Q: What chemical problem does this site on the Rieske-like [2Fe-2S] domain-containing protein from Paenibacillus pose?

A: It mixes exposed nonpolar side chains with hydroxyls, charges and loop backbone, so a binder must cover greasy patches without stranding the polar groups beside them. All structures and binding effects here are model predictions, and experiments might show otherwise.

Q: The target sequence is: MGVIKGRMKEQQVPVNVSEVIKAKAYPVGDERDFYSLIGRMVTLQNREIGVFRTSDGGLFALDNVRINPEGIRLTEGIVSGHTVYDPSDDWKVDLETGDVTREASNITKVPAYRVHIMKSKLYIVLA

The starting design, a 63-residue helical minibinder, is: SLEEKTKEKRKVLKDFLKQIKQMAEAGKSHEEIQAQIDKGEKFLEEVKKLVKAQKKLEKEKKQ

The two are predicted to dock like this:
């Protein structure tokens, strides 16, 4: 899926290019350091952001929250398909949409961030 | 039982993930970490098959 390799919104879509140019993209390292199966946390502007790689090579960024307040953060979950799963089978989160599947949950969606890969570097767009 | 097998495999998977994260923190090579990721992905597929079978059995019991 082209959208999972860190989307660049300029040139390919008739959108407001100046909004894309104004977006602040933060470098988070070599994209090779983000493996499938496991999540990895990065801290940007005092935000904990989870980075997840799917087995088909896609990269996704979500707020690194706890769905269950007494449980683990998303980055401690298991990535399979385009989903990150609670190892104890309590919740799962769709990496593309941020949609949460959990019984009796106050949290139904996790904020997602756009990612870009440029010259093998991963960037996360805040705001 | 199927439920017991699934629970046991989930525990093994959790330990496996912890090991991979520890390897990354210790600065192991990309090749070493990727090899363990590949093993974990194969093991995960087996766990998914067990979970699916367990859910099917539970659905049949509710009929």
């Amino acid at each position: 899926m082209g959208v999972i390799k860190g989307r660049m919104k300029e040139q390919q879509v008739p959108v407001n290019v100046s909004e894309v140019i104004k977006a602040k993209a933060y470098p988070v390292g070599d994209e090779r350091d983000f493996y499938s199966l496991i999540g990895r946390m990065v801290t940007l502007q005092n935000r904990e952001i989870g980075v997840f790689r799917t087995s088909d090579g896609g990269l996704f960024a979500l707020d690194n929250v706890r769905i269950n307040p007494e449980g683990i953060r998303l980055t401690e979950g298991i990535v399979s398909g385009h989903t990150v799963y609670d190892p104890s089978d309590d919740w799962k989160v769709d990496l593309e949409t941020g949609d949460v599947t959990r019984e009796a949950s106050n949290i139904t969606k996790v904020p997602a961030y756009r990612v870009h890969i440029m010259k093998s570097k991963l960037y996360i767009v805040l705001a | 039982s199927l439920e017991e097998k699934t629970k046991e495999k989930r525990k093994v998977l959790k330990d496996f993930l912890k090991q991979i994260k520890q390897m990354a923190e210790a600065g192991k090579s990309h090749e070493e970490i990727q090899a363990q990721i590949d093993k974990g992905e194969k093991f995960l597929e087996e766990v998914k098959k067990l979970v699916k079978a367990q859910k099917k059995l539970e659905k049949e019991k509710k009929q």

The first round makes K21Q. In helix 1, the binder's Lys21 rests on the target's Ile38 and hydrogen-bonds to the backbone of Gly39 and Thr75. Would the variant be predicted to bind less well than the start?

A: No, it is predicted to bind better, and it becomes the best design so far. Gln21 keeps the same contacts, while the binder's His30 loses touch with the target's Asp33. A neutral amide may be cheaper to bury than a charge, though the contacts alone don't explain the gain.

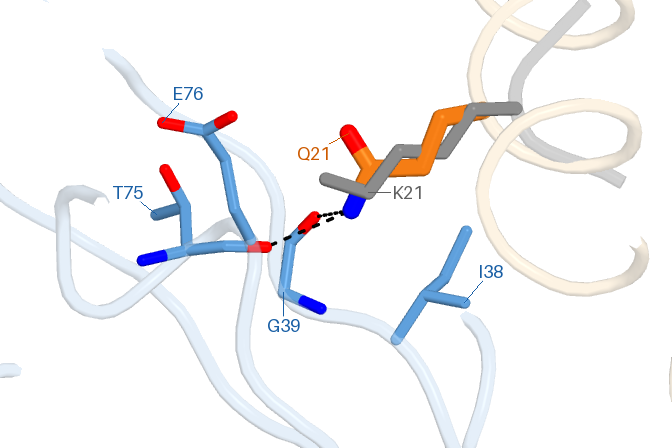
K21Q beside the target's Ile38, Gly39, Thr75 and Glu76, with the old side chain gray, the new one orange and target residues blue. Throughout, dashed lines are the polar contacts of just the one model drawn; the text goes by what most predictions agree on, which may be fewer bonds.

Q: Leu17, also in helix 1, sits against the target's Leu37, Ile38 and Ile78. Would L17F be expected to bind less well?

A: Yes, the predicted binding is weaker. Phe17 touches Leu37 and Ile78 but not Ile38, and the binder trades a salt bridge from Arg10 for one from Lys14. The ring may be too bulky for this patch.

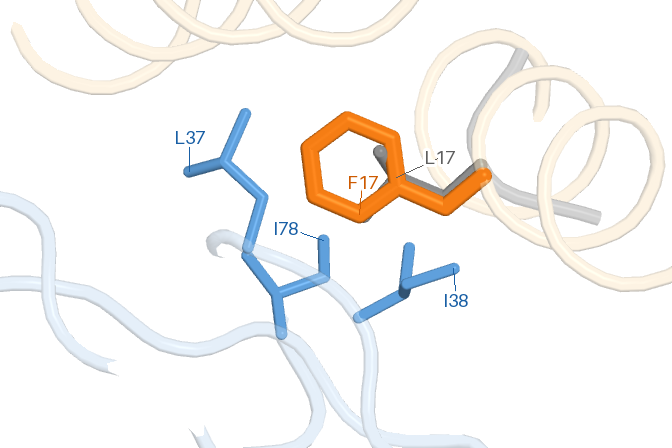
L17F with the target's Leu37, Ile38 and Ile78.

Q: In helix 2, the binder's Glu41 hydrogen-bonds to the target's Ser36 and leans on Leu37. Where does E41N stand in predicted binding?

A: Level with the best design so far, which keeps Glu41. Asn41 makes both contacts, suggesting that the negative charge is dispensable.

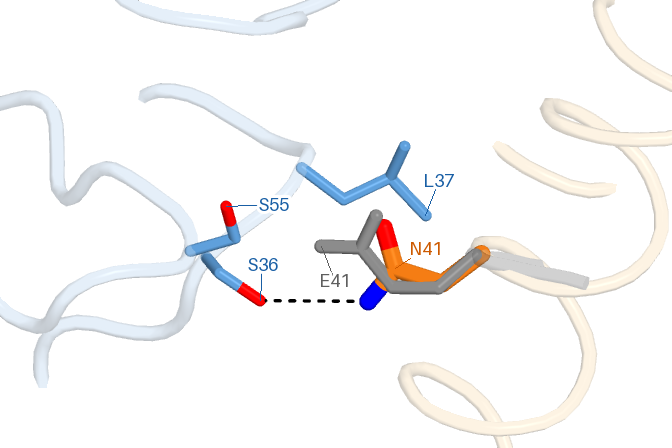
E41N with the target's Ser36, Leu37 and Ser55.

Q: True or false: L17N, replacing the leucine that meets the target's Leu37, Ile38 and Ile78, weakens predicted binding.

A: True, by a wide margin. No reliable bound arrangement emerges. An amide among these hydrocarbon side chains would probably give up water and get little in return.

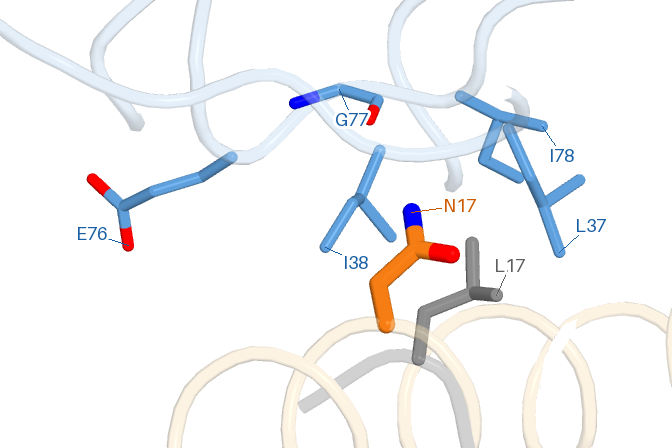
L17N overlaid on the earlier design's pose, with the target's Leu37, Ile38 and Ile78.

Q: Ala24 in helix 1 only grazes the target's Arg40. True or false: with A24H, the binder is no longer expected to bind as well.

A: True, it is expected to bind far less well. His24 hydrogen-bonds to Arg40, but the binder's Gln21 loses its bond to the target's Gly39, Lys14 leaves the target's Pro87, and Arg10 swaps its salt bridge for a backbone bond. The larger side chain may push the helix out of position.

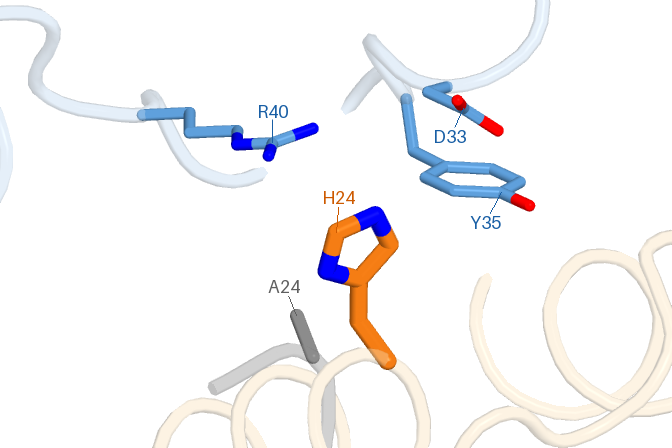
A24H with the target's Asp33, Tyr35 and Arg40.

Q: His30 in helix 2 lies against the target's Arg32 and Tyr35, hydrogen-bonding to the former's backbone and to the latter. Would H30D be predicted to bind less well?

A: Yes, much less well. Asp30 merely brushes Tyr35. An acid might seem a natural partner for Arg32, but no salt bridge forms, and losing the ring's broad contact is the likely cost.

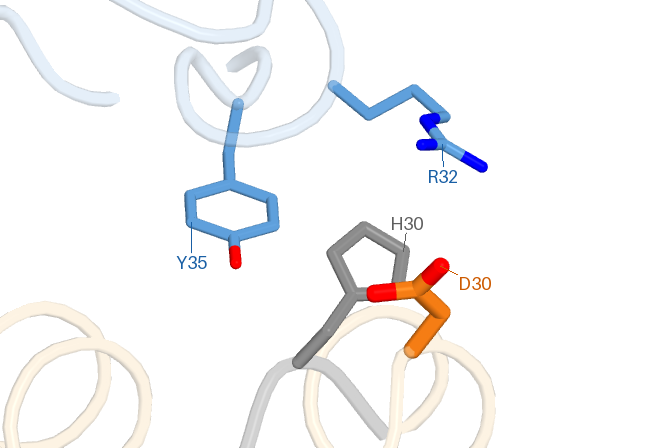
H30D with the target's Arg32 and Tyr35.

Q: Would the design be expected to bind less well if H30W replaces that same histidine against the target's Arg32 and Tyr35?

A: No, the predicted binding is better, and Trp30 joins Gln21 in the best design so far. It retains the backbone bond to Arg32 and lies against both residues, though the hydrogen bond to Tyr35 goes. A broader aromatic face seems to matter more than that bond.

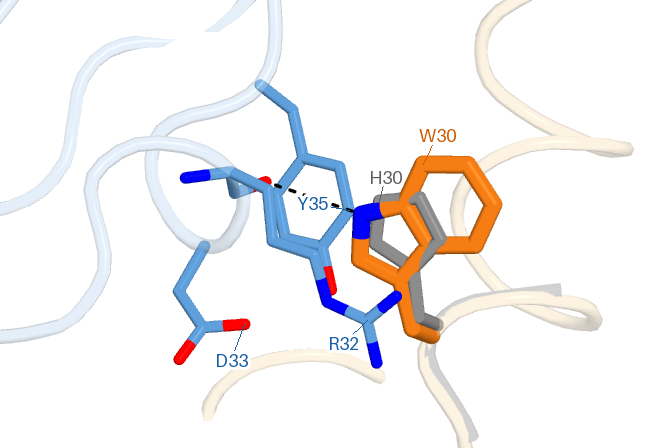
H30W with the target's Arg32, Asp33 and Tyr35.

Q: Arg10 in helix 1 forms a salt bridge with the target's Asp89. Where does R10E stand in predicted binding?

A: About level, and it is not carried forward. Glu10 hydrogen-bonds to the target's Tyr85 and contacts Pro87, while the binder's Lys14 pairs with the target's Asp86. These alternatives may offset the lost bridge.

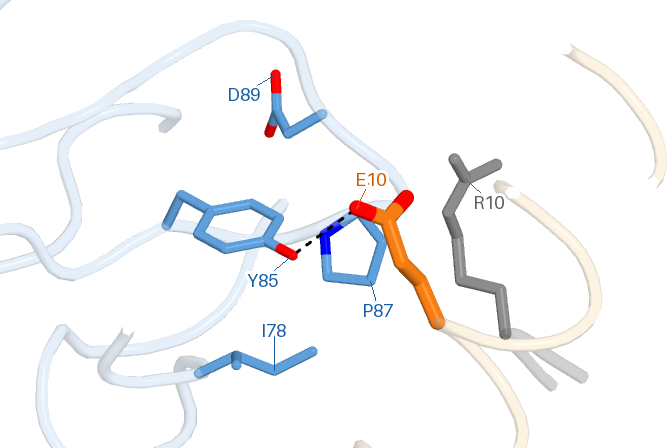
R10E with the target's Tyr85, Pro87 and Asp89.

Q: True or false: E41A, removing the glutamate that bonds to the target's Ser36 and touches Leu37, weakens predicted binding.

A: True, greatly, and the binder has no dependable placement. A methyl group cannot hydrogen-bond to Ser36 as glutamate and asparagine do, which may be why.

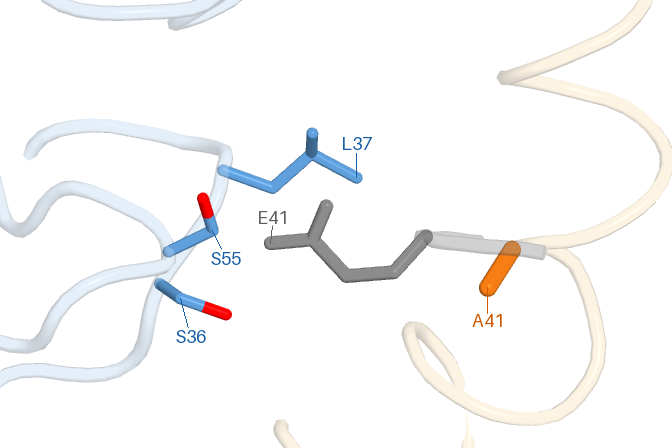
E41A with the target's Ser36, Leu37 and Ser55.

Q: Ile20 in helix 1 makes only glancing contact with the target's Ile38. True or false: with I20L, the binder is no longer expected to bind as well.

A: True, it is expected to bind less well. Leu20 settles onto Ile38, but the binder's Leu17 loses contact with that residue. Improving one contact apparently costs its neighbor.

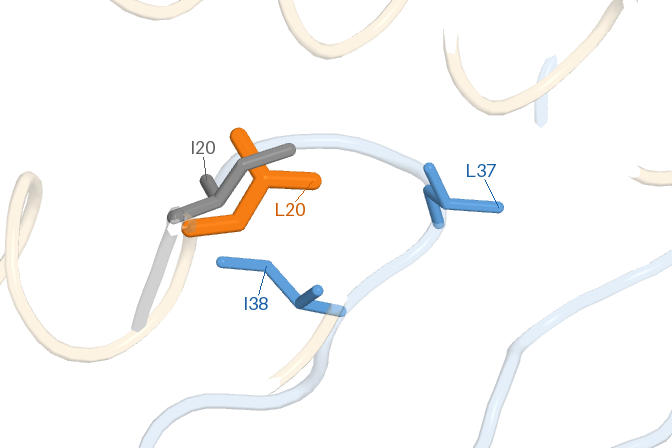
I20L with the target's Leu37 and Ile38.

Q: Would E41L, again replacing the glutamate next to the target's Ser36 and Leu37, be predicted to bind less well?

A: Yes, far less well, with no trustworthy bound structure. Leucine supplies the bulk that alanine lacks, so the missing polar group looks like the problem they share.

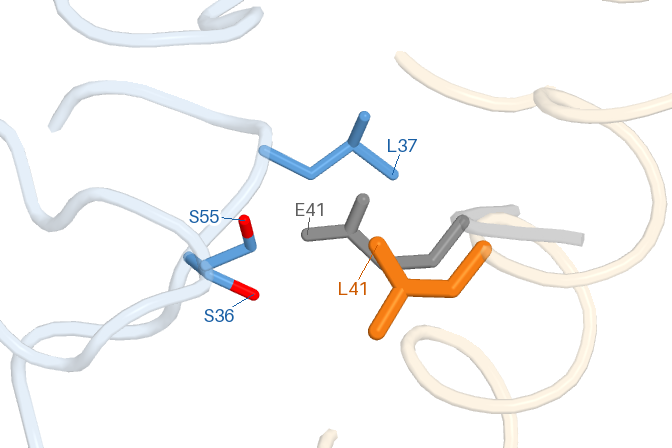
E41L overlaid on the earlier design's pose, with the target's Ser36, Leu37 and Ser55.

Q: Would L17M, at the leucine facing the target's Leu37, Ile38 and Ile78, be expected to bind less well?

A: Yes, the predicted binding is weaker. Met17 reaches all three, although the binder's Glu41 slips off the target's Leu37. The contacts explain little, but a longer, more flexible chain may be costlier to hold in place.

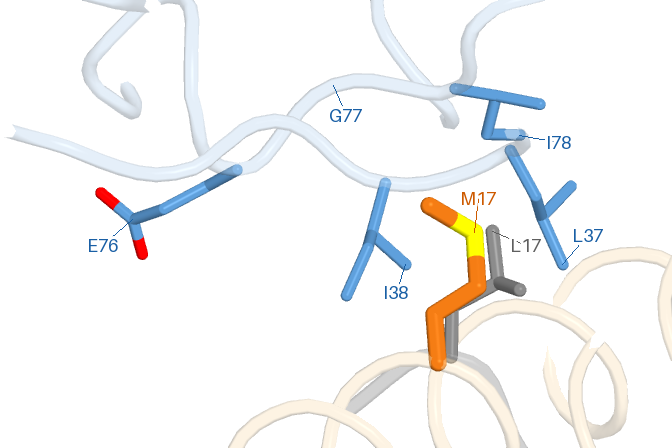
L17M with the target's Leu37, Ile38 and Ile78.

Q: Where does L17Y, replacing that leucine on the same three target residues, stand in predicted binding?

A: Far behind the best design so far, and no convincing complex is found. Tyrosine probably combines the crowding of phenylalanine with a hydroxyl that is awkward to bury.

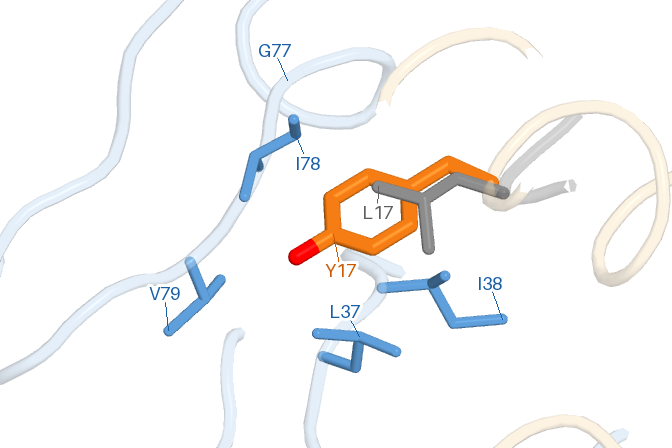
L17Y with the target's Leu37, Ile38, Ile78 and Val79.

Q: True or false: E41G, stripping away the side chain that meets the target's Ser36 and Leu37, weakens predicted binding.

A: True, severely, and the binder's position becomes uncertain. Like alanine and leucine, glycine offers Ser36 no side-chain partner, and it may also loosen helix 2.

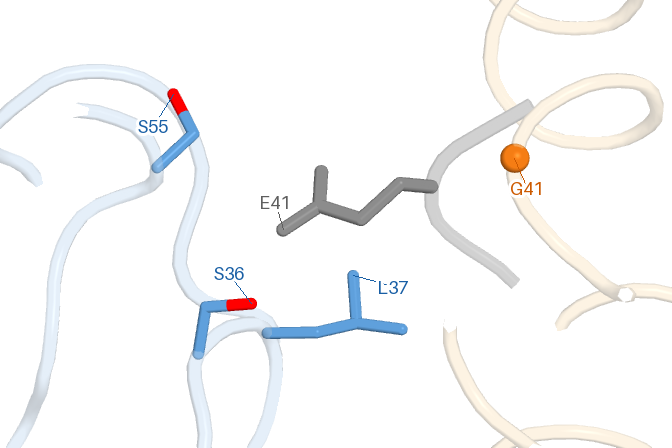
E41G overlaid on the earlier design's pose, with the target's Ser36, Leu37 and Ser55.

Q: Leu44 in helix 2 nestles against the target's Leu37, Ile78 and Ser80. True or false: with L44I, the binder is no longer expected to bind as well.

A: True, it is expected to bind much less well, and no credible pose results. The two residues are isomers, so shape is the likely issue: isoleucine branches next to the backbone and may not fill the same space.

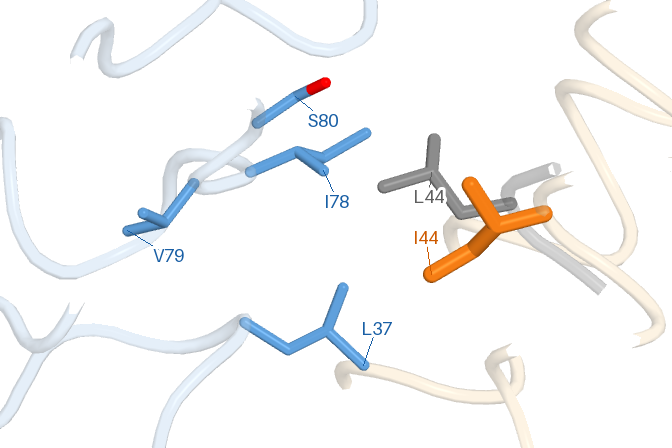
L44I overlaid on the earlier design's pose, with the target's Leu37, Ile78, Val79 and Ser80.

Q: The binder's Ile33, in helix 2, rests on the target's Tyr35. Would I33V be predicted to bind less well?

A: No, about as well, and Ile33 stays. Val33 still touches Tyr35, so the extra carbon seems unimportant. A new salt bridge between the binder's Glu25 and the target's Arg40 brings no evident net gain.

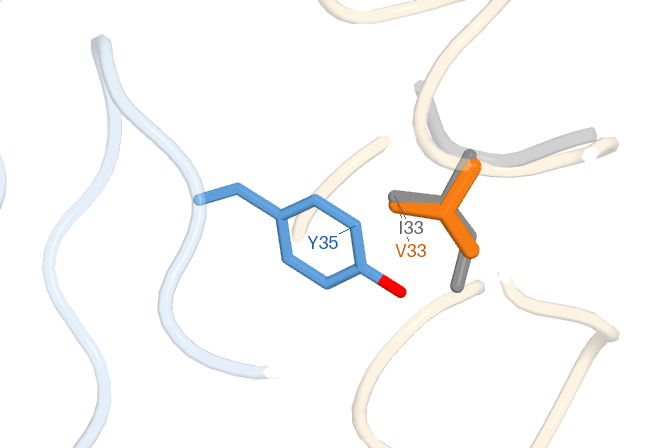
I33V with the target's Tyr35.

Q: Would L17V, shortening the leucine that contacts the target's Leu37, Ile38 and Ile78, be expected to bind less well?

A: No, the predicted binding is better, and Val17 is kept. It touches Leu37 and Ile78, while the binder's Ile20 takes up Ile38. The binder's Lys14 gains a salt bridge to the target's Asp86 and a hydrogen bond to Ser88, as Arg10 loses its bridge. Phe17 shows a similar bridge swap yet fares worse, so the likelier cause is a compact nonpolar side chain letting the helix seat better.

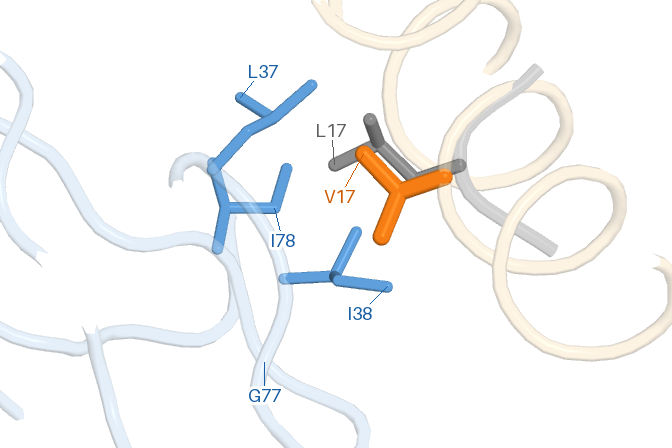
L17V with the target's Leu37, Ile38, Gly77 and Ile78.

Q: Which design is best overall?

A: The one carrying K21Q, H30W and L17V, which is predicted to bind far better than the start, with a confidently modelled interface.

Its sequence is: SLEEKTKEKRKVLKDFVKQIQQMAEAGKSWEEIQAQIDKGEKFLEEVKKLVKAQKKLEKEKKQ

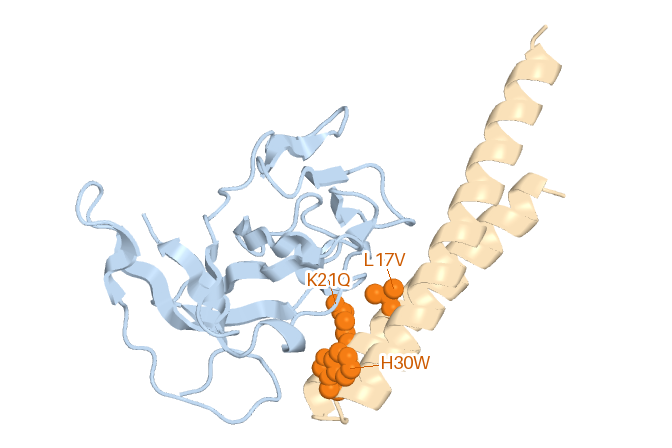
The final complex, with the target pale blue, the binder pale orange and side chains that differ from the start as orange spheres.

Q: What does this target want from a binder?

A: The predictions favor nonpolar cover for the target's Leu37, Ile38 and Ile78, supplied by the binder's Leu13, Val17, Ile20, Ile37 and Leu44. Shape matters: position 17 does best small and nonpolar, 20 prefers isoleucine to leucine, and 44 prefers the reverse. Against the target's Arg32 and Tyr35, they favor a broad aromatic ring at binder position 30, with isoleucine or valine at 33.

Among polar contacts, they favor glutamine at binder position 21 for the target's Gly39 and Thr75 backbone, and glutamate or asparagine at 41 for its Ser36. The binder's Lys14 and Lys48 also make polar contacts but are never varied, and position 10 tolerates either arginine or glutamate.

They disfavor long, aromatic or polar side chains at binder position 17, histidine in place of the small Ala24, aspartate at 30, and any residue at 41 whose side chain cannot hydrogen-bond.